Mutating an antibody Fv against ThiS

The starting design is an antibody Fv whose heavy chain (HC) and light chain (LC) both rest on the thiamine biosynthesis protein ThiS from Pseudomonadota.

Starting design: VH: EVQLVESGGGLVQPGGSLRLSCAASGFTFSSYDMNWVRQAPGKGLEWVGEIRTNSFSYTTHYAESVKGRFTISRDDSKNSLYLQMNSLKTEDTAVYYCAREPALEDIPGQYTLVNGPWGQGTTVTVSS VL: DIVMTQTPLSLSVTPGQPASISCKSSQSLVYSDGMYDLNWVLQKPGQSPQRLIYENSIRISGVPDRFSGSGSGTDFTLKISRVEAEDVGVYYCMQESSVSTFGQGTKLEIK

Target: MIDFCSVDALELPDGASISDAILLLGIPVEQVGLVSIDGQAVSRAKRDDFILVEGNEMVVMAPLTGG

Predicted starting complex, target first:
Amino acid sequence: MIDFCSVDALELPDGASISDAILLLGIPVEQVGLVSIDGQAVSRAKRDDFILVEGNEMVVMAPLTGG
Amino acid sequence: EVQLVESGGGLVQPGGSLRLSCAASGFTFSSYDMNWVRQAPGKGLEWVGEIRTNSFSYTTHYAESVKGRFTISRDDSKNSLYLQMNSLKTEDTAVYYCAREPALEDIPGQYTLVNGPWGQGTTVTVSS
Amino acid sequence: DIVMTQTPLSLSVTPGQPASISCKSSQSLVYSDGMYDLNWVLQKPGQSPQRLIYENSIRISGVPDRFSGSGSGTDFTLKISRVEAEDVGVYYCMQESSVSTFGQGTKLEIK
Repeated sequence: MIDFCSVDALELPDGASISDAILLLGIPVEQVGLVSIDGQAVSRAKRDDFILVEGNEMVVMAPLTGG
Repeated sequence: EVQLVESGGGLVQPGGSLRLSCAASGFTFSSYDMNWVRQAPGKGLEWVGEIRTNSFSYTTHYAESVKGRFTISRDDSKNSLYLQMNSLKTEDTAVYYCAREPALEDIPGQYTLVNGPWGQGTTVTVSS
Repeated sequence: DIVMTQTPLSLSVTPGQPASISCKSSQSLVYSDGMYDLNWVLQKPGQSPQRLIYENSIRISGVPDRFSGSGSGTDFTLKISRVEAEDVGVYYCMQESSVSTFGQGTKLEIK
């Protein structure tokens, strides 16, 4: 239902996006609901272009309706 | 308290210029994409444009109606968002709002989707 | 630009009755993960706008559960299960991509 994922705990390639991080974590895209970086909710429209850096805190939540 | 306050509105002649400001407080401004939205008198909302964070290389996007005439910028060290408006037309007459994206706030074991604030708006009138 | 078309543009509702607002996009709101997100925004009389629904169906904190959003592709709906006097205002759908666009708005009034 809820996944917490600190970018500090991940070894990501330079230039990795939110979408890249979700893929590397093995989370199926249909199980991704809300995503935030450093508090900002990041819409689906922006996840492919959001470039992660060390120090970012990422939260990935599953869709609430899928329970 | 999370707040956005627009300023810099006024009366200007067609072809003139005006610079709007949006002062942010109560949150980490540099972590949020920001938007300008306007509303002409008696009309609906119109998105004007956005500026993204450093994670997006501060990329800007604009509505076609303002592209080439308006420029959005931000100064993260001053918690401030700006709208430079050039070559103003009468159809640019509106209340201008700045708006922040929603936040996902941490309550231990319970994340809450909190609304992003909108300012109260600043009025721009373009008239001869 | 993606055009968002709302119906109806005006709605007069007896308190306690349901209301439904339709929003259609000129293009499928398809994304790399299969969906673009749609939002619903309310502007109450004399107030600044406020977002009600995020990413199609997620209520912003503090929004009553009588508000619900649904839809996909090009067709989206906001439902109010039981309209209250405080619900008056203008409702907008808003698609979010590199260029965001609002629908024309639907004015909700109490009969």

All structures and outcomes here are computed, not measured, and real binding may differ. Numbering is sequential along each chain, and residues without HC or LC belong to the target.

The third HC loop lies across the target's strands, with HC Leu104 against Leu34, Ser36, Val59 and Met61. The other HC loops reach Gln40, Lys46 and Phe50, while LC carboxylates pair with helical Arg44 and Arg47. Each round mutates the incumbent, the best design so far.

Round 1. Is HC Tyr32Gln an upgrade? Prediction: no, a large downgrade. The tyrosine, in the first HC loop, lies against Gly39 and Gln40. The variant cannot be placed reliably, but flexible glutamine may be a poor substitute for a flat ring.

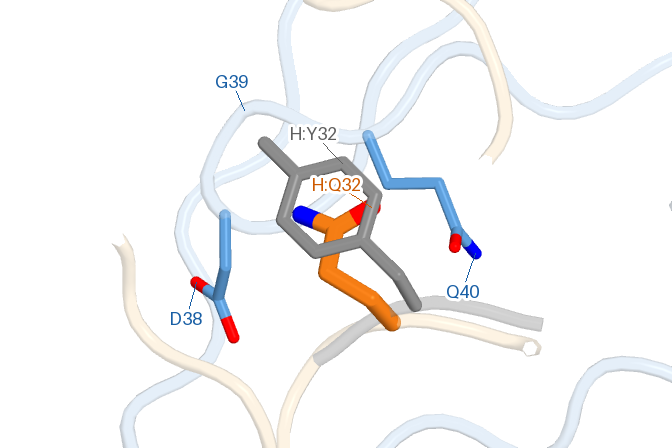
HC Tyr32Gln by Gly39 and Gln40, with the old side chain gray, the new orange and target residues blue. Only one of the repeated predictions is pictured each time, with dashes for its possible hydrogen bonds; some don't hold up in repeat predictions, and the text doesn't count them.

Round 2. Does HC Tyr32Phe/Leu104Ile strengthen the binder's hold? Prediction: yes, it strengthens binding. Phenylalanine still covers Gly39 and Gln40, suggesting the hydroxyl is dispensable. Isoleucine gives up Val59 but keeps the other strand contacts and a backbone hydrogen bond to Gly39. Neither mutation can be credited alone, and both enter the incumbent.

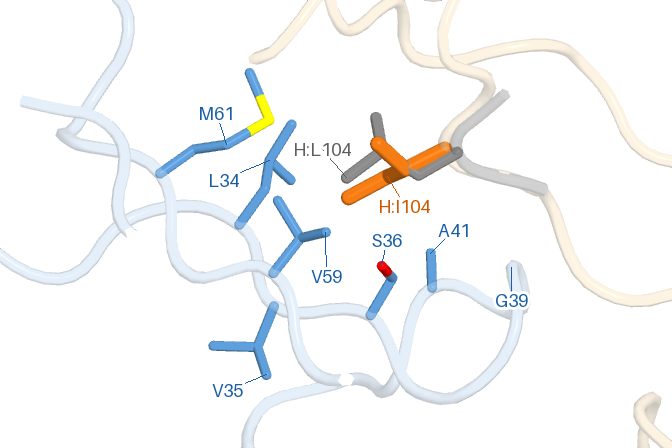
HC Leu104Ile by Leu34, Ser36, Val59 and Met61.

Round 3. Would you expect HC Asp33Leu/Ser55Thr to loosen the hold? Prediction: yes, it loosens greatly. Leucine touches Lys46 but cannot replace the aspartate's salt bridge to it. In the second HC loop, threonine only grazes Val53, losing serine's contact with Phe50 and backbone bond to Ile51. Either change could be responsible.

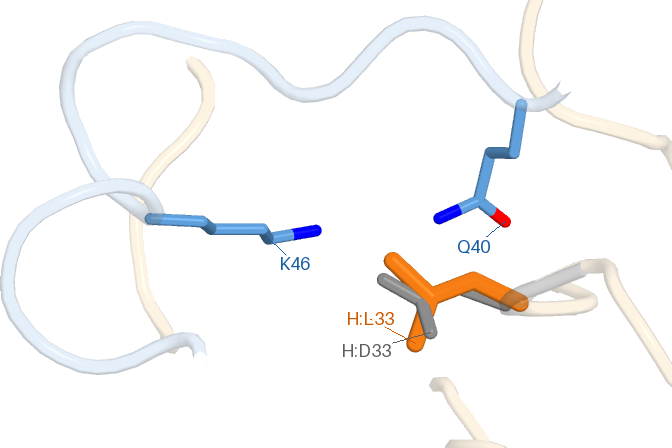
HC Asp33Leu by Gln40 and Lys46.

Round 4. What is your best estimate: does HC Leu113Met strengthen, weaken or preserve binding? Prediction: weakens, by this estimate. This third-loop residue keeps its contact with Leu34 and adds Ala41, so the contacts do not explain the decline.

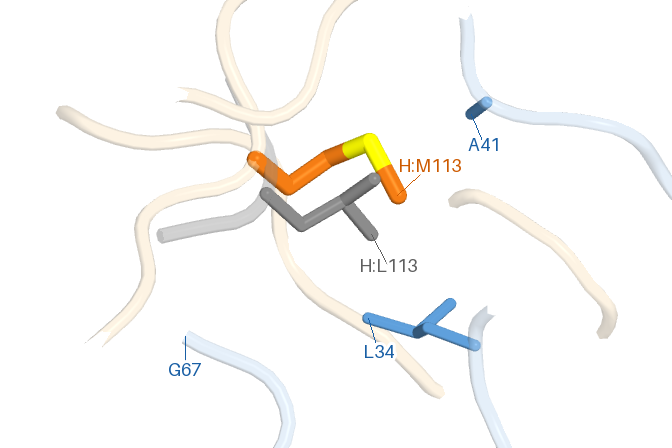
HC Leu113Met by Leu34 and Ala41.

Round 5. How would you characterise the outcome of HC Ser55Met/LC Tyr54Thr? Prediction: severely impaired binding. The framework tyrosine touches Leu34, Ala41 and Ser43 and hydrogen-bonds to the Ser43 backbone, whereas the shorter threonine merely brushes Leu34. Methionine keeps Phe50 but loses the Ile51 backbone bond. Both losses may contribute.

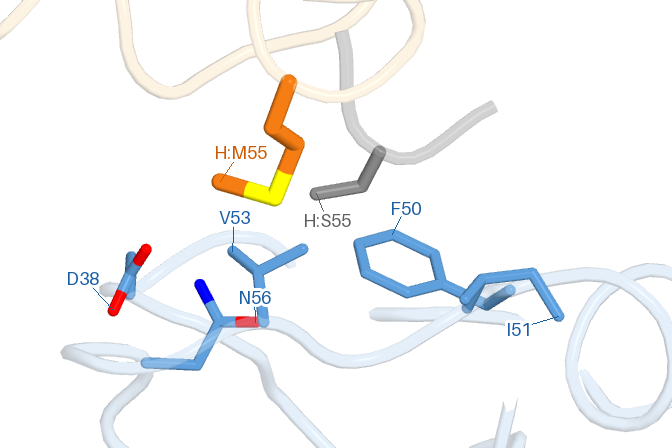
HC Ser55Met by Phe50, Ile51 and target Asn56.

Round 6. Does HC Ser55Lys strengthen binding to the target? Prediction: no, binding gets much weaker. Lysine pairs with Asp38 and touches Val53, but the Phe50 contact and Ile51 backbone bond disappear. A new salt bridge apparently cannot make up for the small serine's close fit.

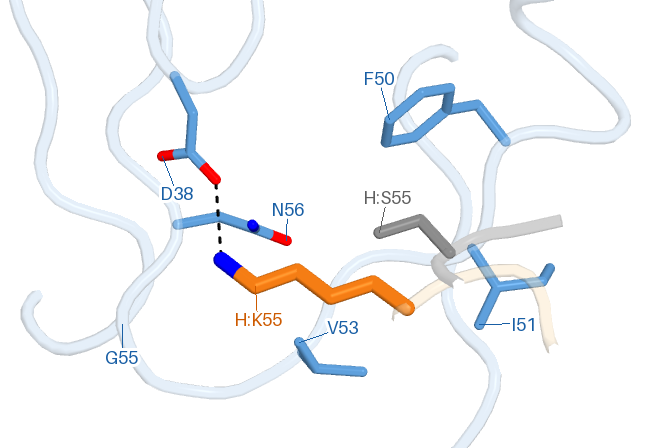
HC Ser55Lys by Asp38, Phe50, Ile51 and Val53.

Round 7. Is LC Asp37Gln an upgrade? Prediction: no, more of a sidegrade. The aspartate, in the first LC loop, hydrogen-bonds to Ser43 and the Ala45 backbone, while glutamine simply rests against Ala45. Those bonds seem to add little, and the incumbent stays.

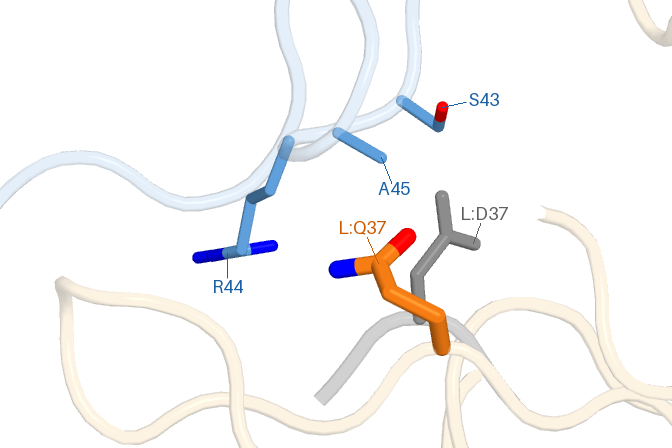
LC Asp37Gln by Ser43 and Ala45.

Round 8. Does HC Arg52Lys/LC Tyr31Lys strengthen the binder's hold? Prediction: no, binding gets far weaker. The arginine lies against Lys46 despite their like charges, and the tyrosine against Arg44 and Ala45. The variant's placement is too uncertain to read, though swapping a ring for a positive charge beside Arg44 is a plausible cost.

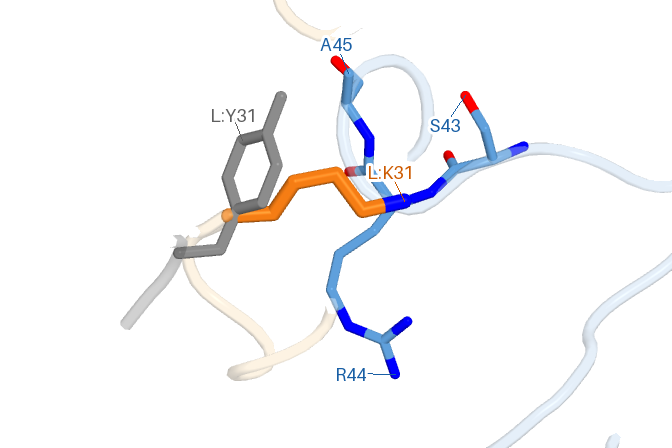
LC Tyr31Lys by Arg44 and Ala45, with the variant laid onto the incumbent's pose.

Round 9. Would you expect LC Met35Glu to loosen the hold? Prediction: no, the hold is about unchanged. Glutamate leans on Arg44 as methionine does, without forming a salt bridge. Elsewhere, some packing is gained, while HC Asp33 loses its bridge and HC Ser55 its backbone bond. Nearby opposite charge evidently guarantees nothing.

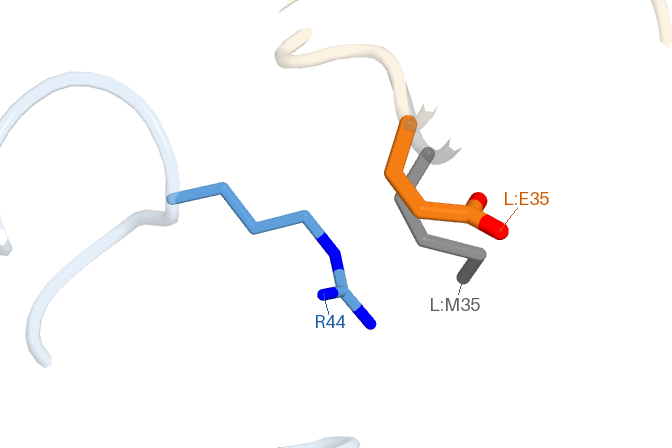
LC Met35Glu by Arg44.

Round 10. By your estimate, does HC Asp33Ser/Ile104Val strengthen, weaken or preserve binding? Prediction: it weakens binding. Serine hydrogen-bonds to Gln40 but gives up Lys46, which pairs with HC Glu101 instead. Valine keeps the Gly39 backbone bond but no longer reaches Leu34 or Met61. Reduced hydrophobic cover may matter, though the two mutations cannot be separated.

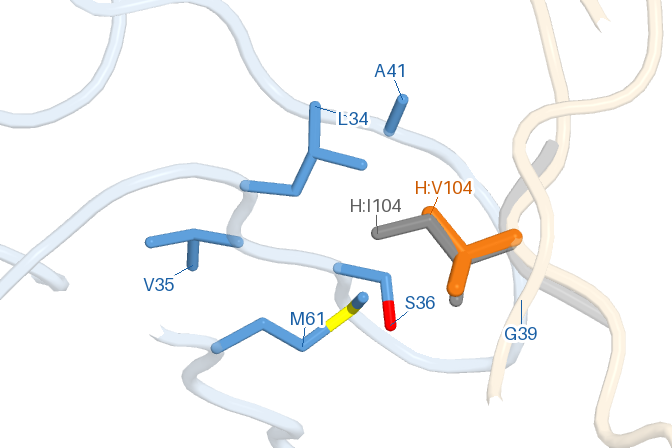
HC Ile104Val by Leu34, Ser36, Ala41 and Met61.

Round 11. How would you characterise the outcome of HC Phe32Asn? Prediction: greatly impaired binding. The ring over Gly39 and Gln40 is removed, and no dependable pose emerges. Asparagine fares like glutamine here, which suggests that this patch prefers an aromatic face to a polar amide.

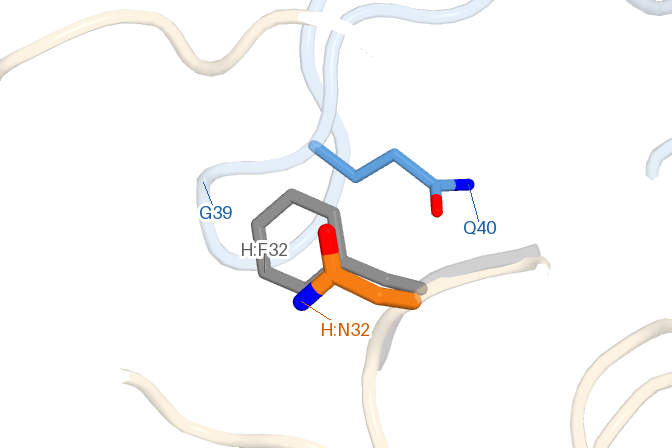
HC Phe32Asn by Gly39 and Gln40.

Round 12. Does HC Arg52Gln/LC Ile58Leu strengthen binding to the target? Prediction: no, binding gets much weaker. Glutamine hardly reaches Lys46, while leucine, in the second LC loop, keeps Leu34 and adds Leu64. The lost arginine is the likelier cause, although neither this round nor round 8 isolates it.

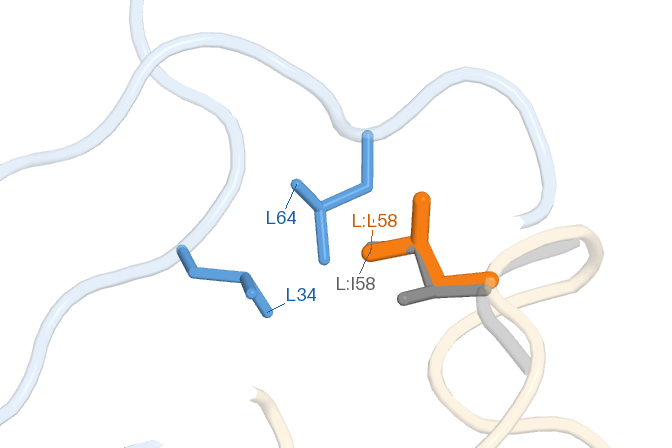
LC Ile58Leu by Leu34 and Leu64.

Round 13. Is HC Phe56Asn an upgrade? Prediction: yes, an upgrade. The second-loop phenylalanine lies against Lys46, Asp49 and Phe50. Asparagine keeps Phe50, touches Ile51 and hydrogen-bonds to its backbone, while HC Ser55 leaves both for Val53. HC Arg52 gains a salt bridge to Asp49, though HC Asp33 loses its own to Lys46. An amide probably suits this loop's available backbone better than a ring does. The mutation joins the incumbent.

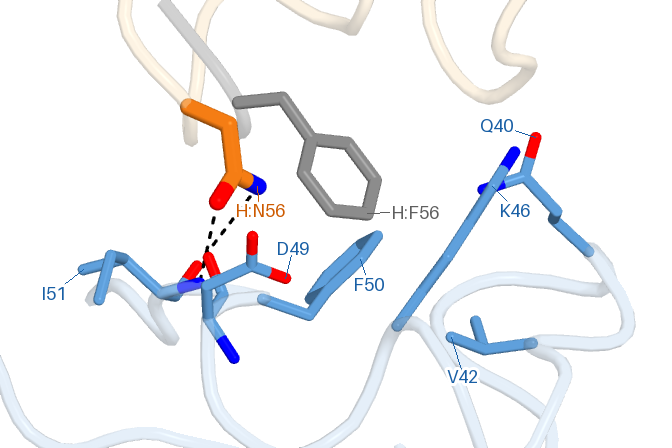
HC Phe56Asn by Lys46, Asp49, Phe50 and Ile51.

Round 14. Does HC Leu113Trp/LC Met35Thr strengthen the binder's hold? Prediction: no, binding gets weaker. Threonine adds a hydrogen bond to Arg44, but tryptophan loses Leu34 and finds no lasting partner. The bulky ring may not fit, which would agree with the preference for leucine in round 4.

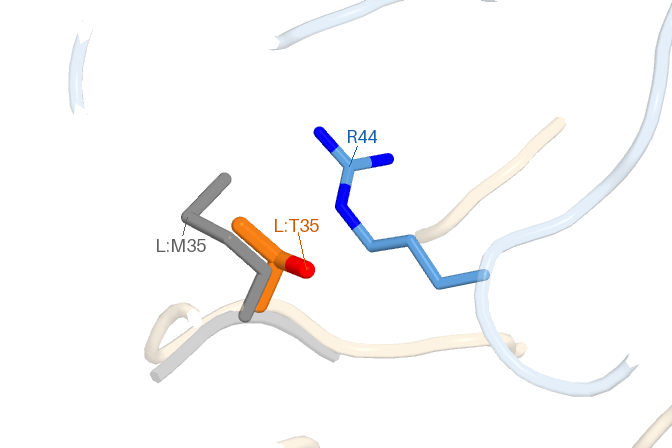
LC Met35Thr by Arg44.

Round 15. Would you expect LC Asn56Leu to loosen the hold? Prediction: no, the hold is essentially unchanged. Neither side chain at this second-loop position touches the target consistently, which probably explains the indifference. Elsewhere, Lys46 trades LC Glu96 for HC Asp33 as a partner.

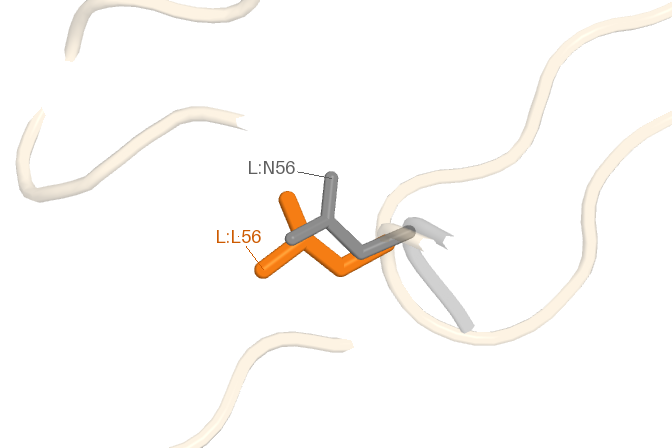
LC Asn56Leu, with no target residue near enough to draw.

Round 16. Would you estimate that LC Asp37Asn strengthens, weakens or preserves binding? Prediction: preserves it, by this estimate. Asparagine stays against Ala45 but drops the Ser43 hydrogen bond, and salt bridges shift elsewhere. As with glutamine, the charge here appears dispensable.

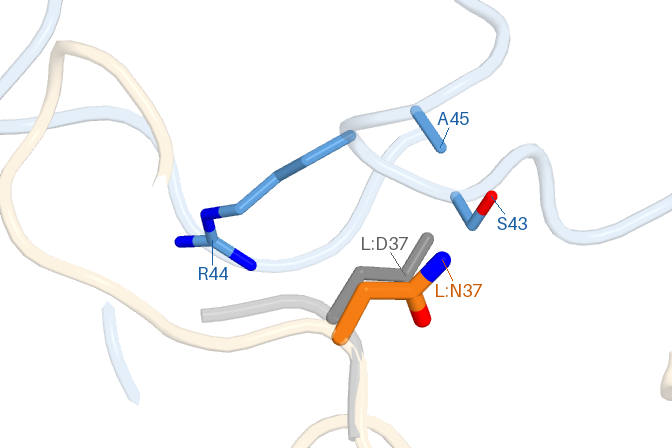
LC Asp37Asn by Ser43 and Ala45.

Round 17. How would you characterise the outcome of HC Ser31Asn/LC Asp37Asn? Prediction: roughly unchanged binding. The serine only skims Ile37, Asp38 and Gln40, whereas its replacement hydrogen-bonds to the Asp38 backbone. The LC asparagine retains Ser43 and Ala45. The added bond may only repay the cost of displacing water.

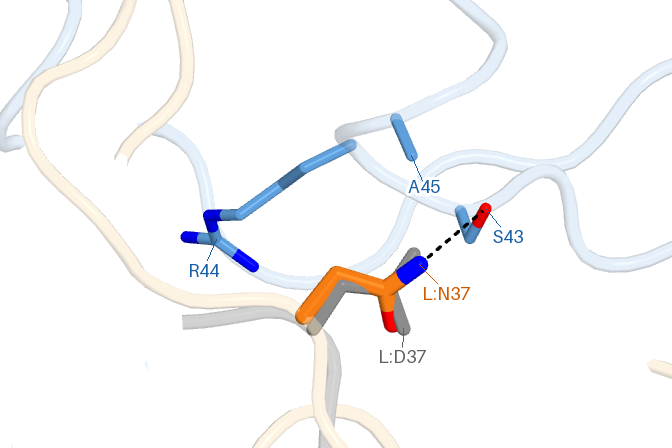
LC Asp37Asn by Ser43, Arg44 and Ala45.

Round 18. Does LC Asp37Asn/Asn56Leu strengthen binding to the target? Prediction: no, binding stays about the same. Asparagine keeps the aspartate's contacts with Ser43 and Ala45, and leucine makes no stable contact. Mutations that look neutral apart also look neutral together, and neither is kept.

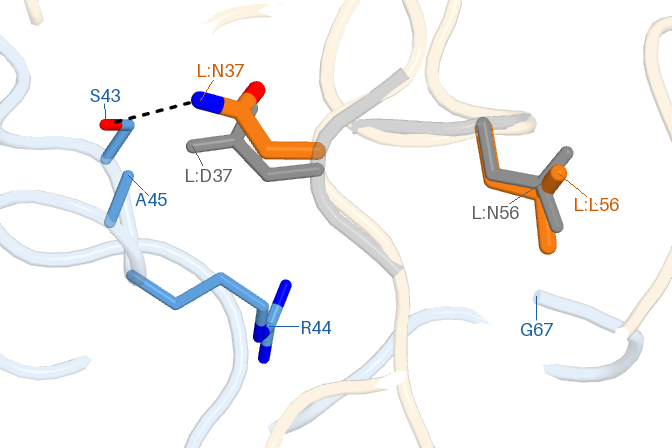
LC Asp37Asn/Asn56Leu, with Ser43, Arg44, Ala45 and Gly67.

The best design overall carries HC Tyr32Phe/Phe56Asn/Leu104Ile. It is predicted to bind far better than the start, through a confidently modelled interface.

Final design: VH: EVQLVESGGGLVQPGGSLRLSCAASGFTFSSFDMNWVRQAPGKGLEWVGEIRTNSNSYTTHYAESVKGRFTISRDDSKNSLYLQMNSLKTEDTAVYYCAREPAIEDIPGQYTLVNGPWGQGTTVTVSS VL: DIVMTQTPLSLSVTPGQPASISCKSSQSLVYSDGMYDLNWVLQKPGQSPQRLIYENSIRISGVPDRFSGSGSGTDFTLKISRVEAEDVGVYYCMQESSVSTFGQGTKLEIK

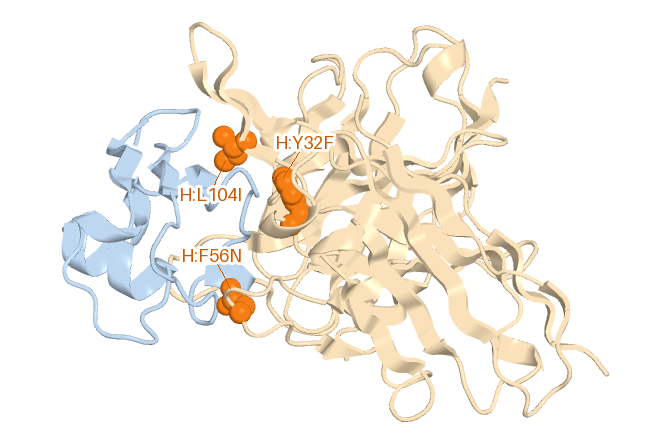
The final complex, target pale blue and binder pale orange, with side chains that differ from the start as orange spheres.

What, then, does this target want? The predictions favor an aromatic ring at HC 32 over Gly39 and Gln40, and branched hydrophobic side chains against Leu34: isoleucine at HC 104, which also reaches Met61, and leucine at HC 113. Along the loop from Asp49 to Val53, they favor a small serine at HC 55, a hydrogen-bonding asparagine at HC 56 and probably arginine at HC 52.

The target's basic helix is met in the model by carboxylates, with HC Glu50 and LC Glu96 at Lys46, LC Asp33 at Arg44, and LC Glu55 at Arg44 and Arg47, though none is tested by mutation. HC Asp33, LC Tyr31 and LC Tyr54 look worth keeping, on the evidence of paired mutations only.

The predictions tolerate some change at LC 35, LC 37 and LC 56 without rewarding it. They argue against amides at HC 32, long side chains at HC 55 and methionine at HC 113, and less certainly against tryptophan at HC 113, a shorter side chain at HC 104 or positive charge beside Arg44.